Nanobody mutations against a PEP-CTERM protein-sorting domain-containing protein

Our target is a PEP-CTERM protein-sorting domain-containing protein from Pseudomonadota: MLKNFIAAALLLAATFTHNANAVAVDLELQLLADVSGSINNSEYALQLQGYSSAFRSDSVVDSILDGTIGSIAVQYIEWSSSNEQSVLVDWMLIDSEASALAFADSLDAVTRAFSSATAIGSAITFGADLFASNGFESNRQVMDISGDGARNDGENTITARDAALASGVDTINGITIGDESGLADYYQNNVLGGNNPFHIHASSFEDFSTGIELKLIREITTTTVPEPASLALLGMGLLGLGGLRRRK

Our starting binder is this nanobody, numbered sequentially and not by an antibody scheme: EVQLLESGGGEVQPGGSLRLSCAASGFTLSRYFMSWYRQAPGKQREWVSTINRSGSTFYAESVKGRFTISRDNAKNTLYLQMSSLRAEDTAVYYCAKATLGERPTLITIKHYWGQGTLVTVKP

Predicted complex (target, then binder):
């Protein structure tokens, strides 16, 4: 209805002139899954099933469709050693239950890419380079990193994180799995960054599906806000999470 | 208050079947990830199966094809249908509700546990 506010349209037109063919979405979400050798085949299956089942969830689909535009773009990457990163499901638009199910089906069809070291920084650098030419545009580029261990290979994690944020990534969130001492602190201090970052910790891969569904809902429902309005939208984010818990 | 009450355990011959039930009160079962765990004597508690909020199911490798998790939302009850039972399935079976522990910027997945029901598969 009122999609052409003169002042806002002029500012948005200036920002969009370089991306005339880009598809606007509420969120560009990149899933970066750790597949290092410490993750056995059964644990890998639980991790992958956790991602795919989340996109079959009414709660996740409803969160996507309730956005201002009503869509997101999602990419799935597996990573391990410093030279081991693979896009297994390239950027897909999700704007309906059917497209969410198509993405989930694509995840179910992947074959594990690697099983070596843990090069979190190299994975961040690889993923950050993939936003600019993906055919989508949004105010929120989010990297979602899963891992069961601290970095032991590749680029320095903090250096890669800071470079990704400087390149236009808005938030880097994490999900950590397992009982490695200091793992949650490592992610807090070295991996998380940007606007209102958070992470979820699961003690084992059996809880990955619980964690990733919650994480996706929060990422999808979180909005970027000016400083004076941020407390109200943080309250909406918390209420949105509480409301989603009561929805069923 | 939240309560989980398991039932349906007992003695069975190898190859037999049992159905475990977990009656939930104090919350709506379908709004949470619900799981079955088991603990054999002298062993650590191990995961058996999970059903998520949308009804998707997950199984430990040791029970795939033999066990089926399900729920009845009208009865607020979780089930575990066990078939082709083996001696190594002997354990106390626990119903578990996923819950959250929260700190600033960190969310931890935790569980609320039932009291358990014993399953014995005779040698």
């Amino acid at each position: 209805m009122l999609k052409n506010f003169i002042a806002a349209a002029l500012l948005l037109a200036a920002t969009f002139t370089h991306n005339a063919n880009a598809v606007a979405v509420d969120l560009e979400l990149q899933l970066l899954a750790d597949v290092s050798g410490s993750i056995n085949n059964s644990e890998y299956a639980l991790q992958l099933q956790g991602y795919s089942s989340a996109f079959r969830s009414d709660s996740v689909v409803d969160s996507i469709l309730d956005g201002t535009i009503g869509s997101i773009a999602v990419q799935y990457i597996e990573w391990s050693s410093s030279n081991e990163q693979s896009v297994l499901v390239d950027w897909m638009l999700i704007d309906s239950e059917a497209s969410a199910l198509a993405f989930a089906d694509s995840l179910d069809a992947v074959t594990r890419a690697f099983s070596s070291a843990t090069a979190i920084g190299s994975a961040i650098t690889f993923g950050a380079d993939l936003f600019a030419s993906n055919g989508f545009e949004s105010n929120r580029q989010v990297m979602d990193i899963s891992g069961d261990g601290a970095r032991n290979d590749g680029e320095n994690t903090i250096t890669a994180r800071d470079a990704a944020l400087a390149s236009g990534v808005d938030t880097i969130n994490g999900i950590t799995i397992g009982d490695e001492s200091g793992l949650a602190d490592y992610y807090q201090n070295n991996v998380l960054g940007g606007n209102n970052p958070f992470h979820i910790h699961a003690s084992s891969f059996e809880d990955f599906s619980t964690g990733i569904e919650l994480k996706l809902i929060r990422e999808i429902t979180t909005t970027t806000v000016p400083e004076p309005a941020s407390l109200a939208l943080l309250g909406m984010g918390l209420l949105g999470l509480g409301g989603l818990r009561r929805r069923k | 208050e939240v309560q989980l009450l398991e039932s349906g355990g007992g003695e069975v011959q190898p190859g037999g079947s049992l159905r475990l039930s977990c009656a939930a009160s104090g919350f709506t079962l379908s709004r949470y990830f619900m799981s079955w765990y088991r603990q054999a004597p002298g062993k650590q508690r191990e995961w058996v199966s999970t059903i998520n909020r949308s009804g998707s199911t997950f199984y430990a490798e040791s029970v795939k094809g033999r066990f089926t998790i399900s729920r009845d939302n009208a009865k607020n009850t979780l089930y575990l249908q066990m078939s082709s039972l083996r001696a190594e399935d002997t354990a106390v079976y626990y119903c578990a509700k996923a819950t959250l522990g929260e700190r600033p910027t960190l969310i931890t997945i935790k569980h609320y546990w039932g009291q358990g029901t014993l399953v014995t598969v005779k040698p």

All the structures and effects on binding here are computed, and none has been tested by experiment.

Mutant 1. Given S54L, in the binder's CDR2 loop, the model would expect greatly diminished binding. The original Ser54 only brushes the target's Arg56 and Ser57, and with leucine in its place there is no reliable prediction of how the proteins meet. A small polar residue has become a larger, greasy one, so we might infer a shortage of room or a need for the hydroxyl. The starting design remains the running best.

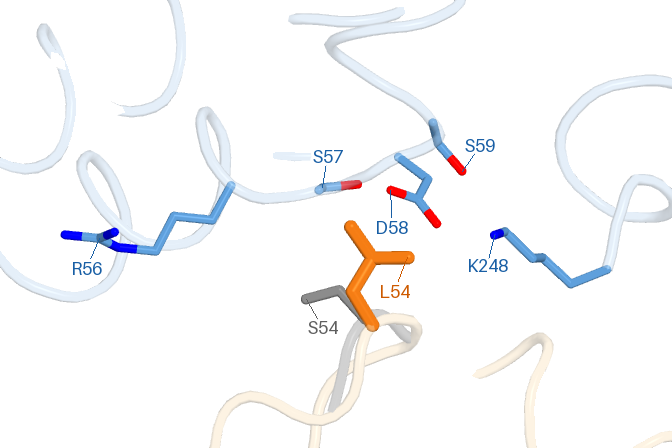
S54L, laid onto the earlier design's pose, with the old side chain in gray, the new one in orange and target residues, including Arg56, Ser57, Asp58 and Ser59, in blue. Dashes in these pictures mark polar contacts in a single prediction; the text counts only contacts that most of the models share.

Mutant 2. For R31D, in CDR1, the model reports improved binding to the target. Neither arginine nor aspartate holds a steady contact in this comparison, so direct interactions don't explain the gain. The nearby stretch of target is rich in positive charge, though, with Arg245, Arg246, Arg247 and Lys248, and an acidic side chain plausibly suits that neighborhood better. We carry R31D forward.

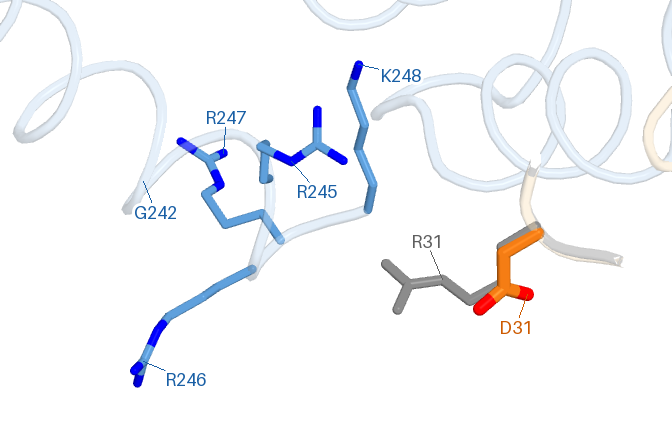
R31D, with the target's Arg245, Arg246, Arg247 and Lys248.

Mutant 3. With F33M+I107V, predicted engagement with the target fades sharply. In the running best, Phe33 of CDR1 lies against Ser209, Thr210 and Glu213 on a target helix. Ile107 of CDR3 pairs its backbone with the target strand at His199 and His201, while its side chain nestles against the target's Ile200, Leu214 and Arg218. The mutant cannot be placed with confidence. Methionine gives up a flat ring and valine shortens a hydrophobic side chain, so either could loosen the fit, and we keep neither.

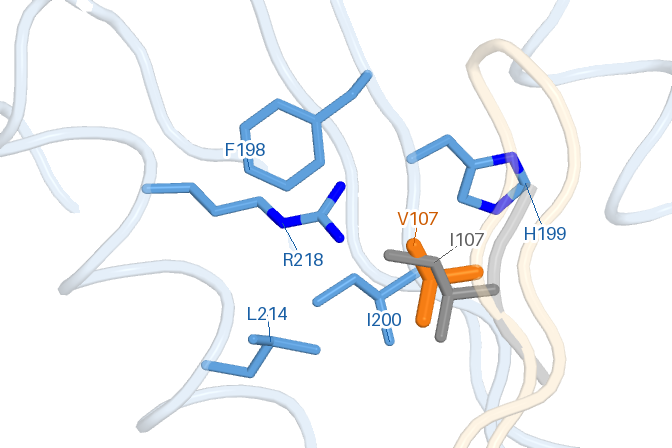
I107V, with the target's His199, Ile200, Leu214 and Arg218.

Mutant 4. The computed affinity of I107F+H111T, set against the running best, comes out far behind. Both mutations are in CDR3, where Ile107 sits between the target's strand and helix and His111 hydrogen bonds to the target's Asp207. No trustworthy complex emerges. Phenylalanine may be too bulky for the space isoleucine fills, and threonine may be too short to reach the aspartate, but we cannot separate those effects. Both are dropped.

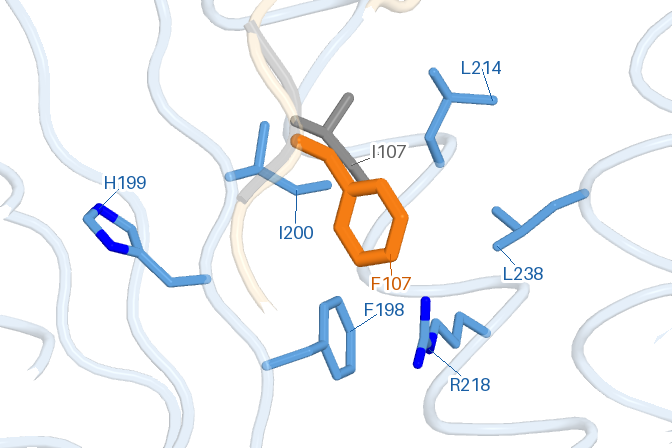
I107F, with the target's Phe198, His199, Ile200, Leu214 and Arg218.

Mutant 5. Given T105N+T108I, both in CDR3, we would expect improved binding from the model. Like the threonine before it, Asn105 uses its backbone to hydrogen bond with the target's Gln188 and His199, although the side-chain bond to Gln188 disappears. Evidently the design can do without that bond. Binder residue 108 just grazes the target's His201, whether it is threonine or isoleucine. These contacts don't account for the gain, and neither mutation can claim it alone. Both join the running best.

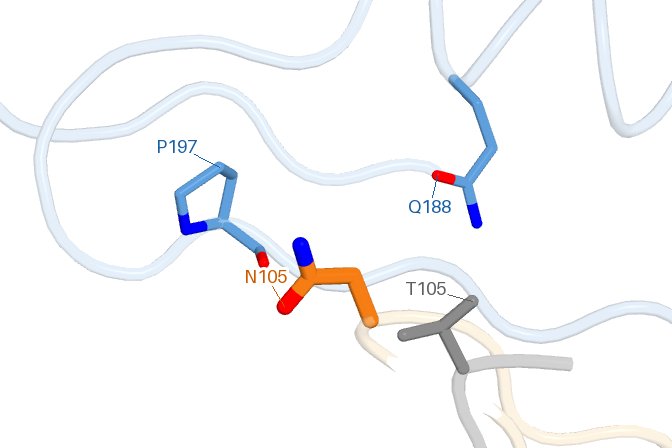
T105N, with the target's Gln188 and Pro197.

Mutant 6. For F58I, in CDR2, the model's answer is impaired binding. Phe58 spreads its ring across the target's Leu46, Gln49, Ser53 and Ser209, all helical residues, whereas isoleucine makes only glancing contact with Gln49 and Ser209. Elsewhere the binder's Ile108 settles against the target's His201, without making up the difference. Since both side chains at 58 are hydrophobic, the likely lesson is that this surface needs the breadth of a ring. Phe58 stays.

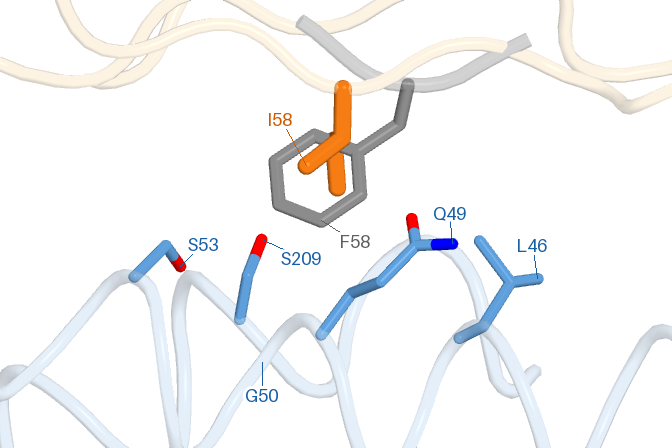
F58I, with the target's Leu46, Gln49, Gly50, Ser53 and Ser209.

Mutant 7. The T57S+F58I mutant's engagement with the target is predicted to fade. Isoleucine again skims the surface that Phe58 covers, here at the target's Leu46, Gln49 and Ser209. Next door in CDR2, Thr57 has a backbone hydrogen bond to Gln49, while Ser57 has no lasting contact. Serine offers the same backbone atoms, so the loop may have shifted. F58I is already unfavorable alone, which leaves the cost of T57S uncertain. Neither goes forward.

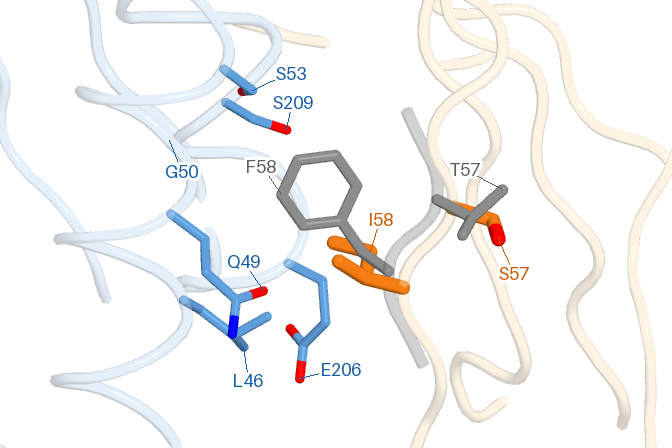
T57S+F58I, with the target's Leu46, Gln49, Ser53, Glu206 and Ser209.

Mutant 8. In predicted affinity, N52D+K110L comes out ahead of the running best. Asn52, in CDR2, lightly touches the target's Ser53 and Glu213. Aspartate puts a negative charge close to that glutamate, which we would ordinarily count as a penalty. Position 110, in CDR3, makes no stable target contact as lysine or as leucine. The binder's Pro104 does gain a backbone hydrogen bond to the target's Gln188, so CDR3 may sit better, but the contacts don't tell us which mutation helps. We keep both.

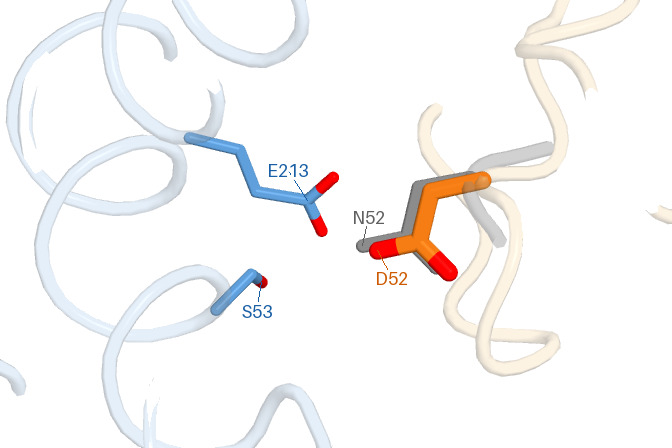
N52D, with the target's Ser53 and Glu213.

Mutant 9. Given R53H+I109Q, the model would expect much weaker binding. Arg53, in CDR2, forms a salt bridge with the target's Glu213. Ile109, in CDR3, bonds backbone to backbone with the target's His201 and fits its side chain among Ile200, Ala202, Asp207, Thr210 and Gly211. The mutant has no convincing bound arrangement, so we reason from chemistry: histidine is shorter than arginine and mostly neutral, and glutamine brings a polar amide into a snug site that holds a hydrocarbon. Either could be costly, and the running best is unchanged.

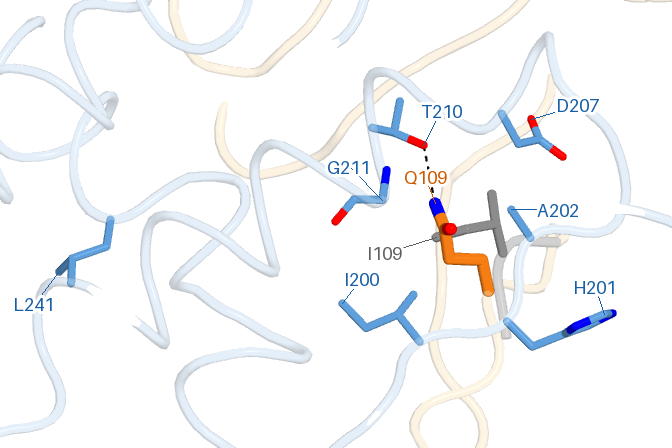
I109Q, with the target's Ile200, Ala202, Asp207, Thr210 and Gly211.

Mutant 10. For F27E+K97L, the model reports severely impaired binding. Neither position 27 in CDR1 nor position 97 at the base of CDR3 touches the target consistently, before or after. The binder's Asp52 is no longer close to the target's Glu213, which should if anything help, so the contacts leave this result unexplained. Residues at such positions often support a nanobody's own loops, and these mutations might disturb that support. We set both aside.

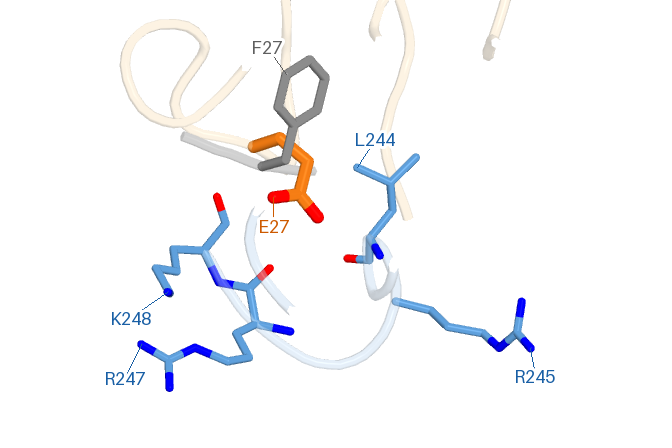
F27E, with the target's Leu244, Arg245, Arg247 and Lys248.

Mutant 11. With F27V+R53N, modeled engagement falls away steeply. The binder's position on the target becomes uncertain, so we have only the old contacts to read. A short, neutral asparagine cannot reproduce Arg53's salt bridge to the target's Glu213. That is a plausible cause, but the binder's Phe27 changes too, and it may matter despite having no steady target contact. Neither mutation is kept.

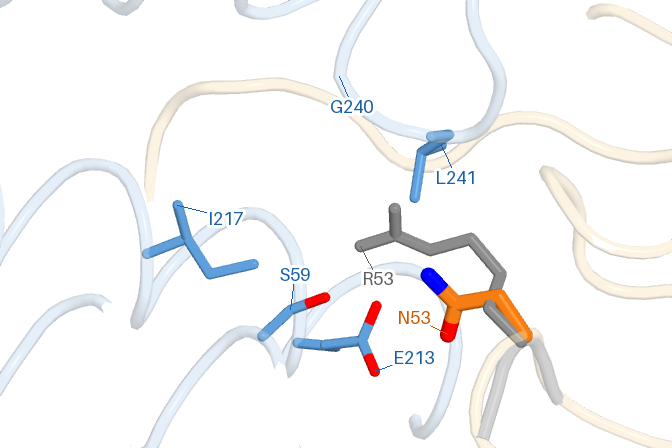
R53N, laid onto the earlier design's pose, with the target's Ser59, Glu213 and Ile217.

Mutant 12. The predicted affinity of R53L, set against the running best, comes out far behind. Here we see binder position 53 changed alone. The salt bridge is gone, and leucine merely brushes the target's Glu213 and Leu239. Its neighbors respond as well: Ser54 loses a hydrogen bond to the backbone of the target's Asp58, while Asp52 gains one to the target's Ser53. A need for a long, positive side chain would fit this result and those of the histidine and asparagine mutants. Arg53 stays.

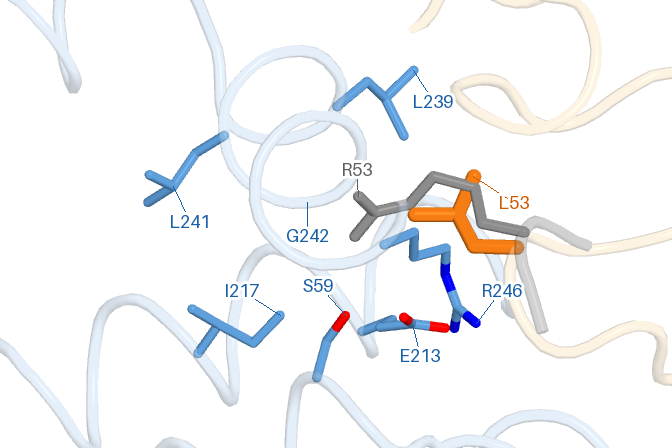
R53L, with the target's Ser59, Glu213, Ile217 and Leu239.

Mutant 13. Given T28V+F33L, both in CDR1, binding is expected to be greatly diminished. Position 28 has no persistent target contact either way. Phe33 covers the target's Ser209, Thr210 and Glu213, but leucine retains only Thr210. New hydrogen bonds run from the binder's Tyr37 to the target's Glu206, and from the binder's Asp52, now clear of Glu213, to the target's Ser53 and Ser209. Meanwhile the binder's Ser54 and Thr57 lose their bonds to Asp58 and Gln49. This suggests a shifted interface, in which new polar contacts don't repay what is lost. Removing the ring is the likelier cause, though it isn't isolated, and we drop both mutations.

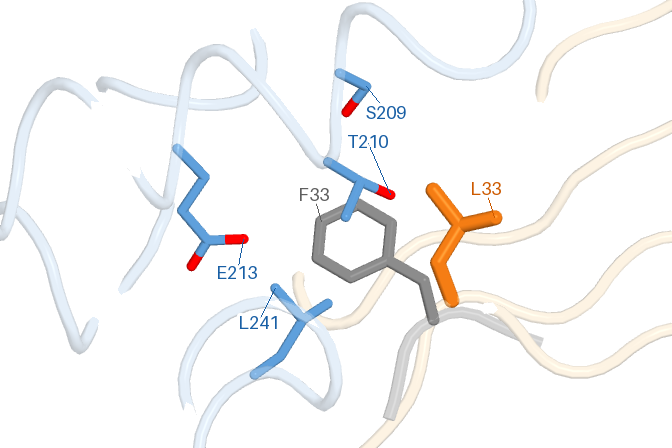
F33L, with the target's Ser209, Thr210 and Glu213.

Mutant 14. For E102F+I109L, both in CDR3, the model returns impaired binding. Glu102 has a faint contact with the target's oppositely charged Arg218, and phenylalanine finds no regular partner. Leu109 preserves the backbone pairing with the target's His201 and most of isoleucine's packing, but no longer meets Gly211. The binder's Ser54 also loses its bond to the target's Asp58. Leucine's different branching may fit less closely, or the missing negative charge may matter. The running best stands.

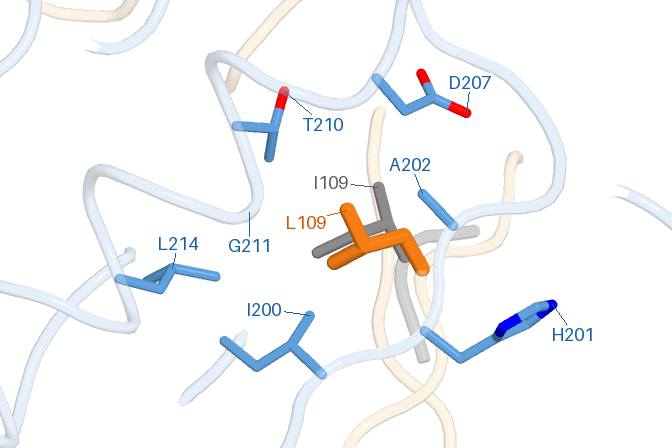
I109L, with the target's Ile200, His201, Ala202, Asp207, Thr210 and Gly211.

Mutant 15. The T28E mutant's predicted engagement stays about the same. Neither threonine nor glutamate at this CDR1 position makes a sustained contact with the target. The target's Arg247 is in the vicinity, but adding an acid near a basic residue does not guarantee a salt bridge. We don't carry T28E forward.

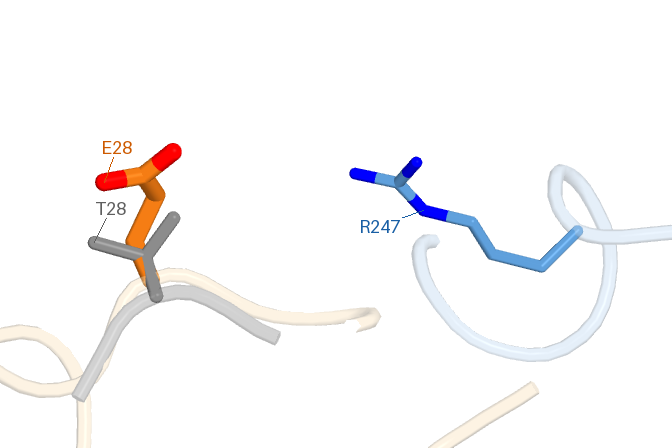
T28E, with the target's Arg247.

The best design overall is therefore mutant 8, which carries R31D+N52D+T105N+T108I+K110L. It has a confidently modeled interface and is predicted to bind far better than the start.

Here is its sequence: EVQLLESGGGEVQPGGSLRLSCAASGFTLSDYFMSWYRQAPGKQREWVSTIDRSGSTFYAESVKGRFTISRDNAKNTLYLQMSSLRAEDTAVYYCAKATLGERPNLIIILHYWGQGTLVTVKP

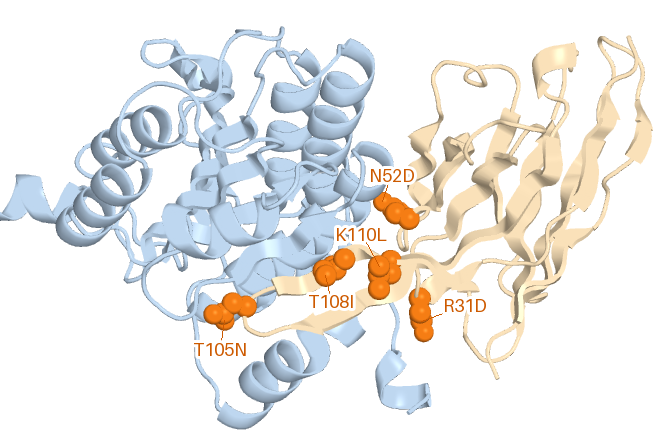
The whole final complex, with the target in pale blue, the binder in pale orange and the side chains that differ from the start as orange spheres.

So what does this target want from a binder? The predictions favor a CDR3 that runs alongside the target's strand, with the backbones of binder residues 105, 107 and 109 pairing with His199 and His201. They favor isoleucine at 107 and 109 to fill the space between that strand and the neighboring helix. Around this core, the binder's Leu100, Leu106 and His111 meet the target's Leu214, His199 and Asp207, respectively.

On the target's helices, the predictions favor aromatic rings at binder positions 33 and 58, with the cleaner evidence at 58. The framework's Trp47 also rests there, though no mutant tests it. They favor arginine at 53, opposite the target's Glu213, and a small polar serine at 54. Aspartate is preferred to arginine at 31, and in the final model it forms a salt bridge with the target's Arg246. T105N+T108I and N52D+K110L are supported only as pairs.

By the same predictions, we should avoid trading those rings for aliphatic side chains, removing the charge at 53 or putting a bulky hydrophobe at 54. The paired mutations also caution against reshaping the isoleucines at 107 and 109, and against assuming that the binder's Phe27 and Lys97 are free to change just because they make no steady contact with the target.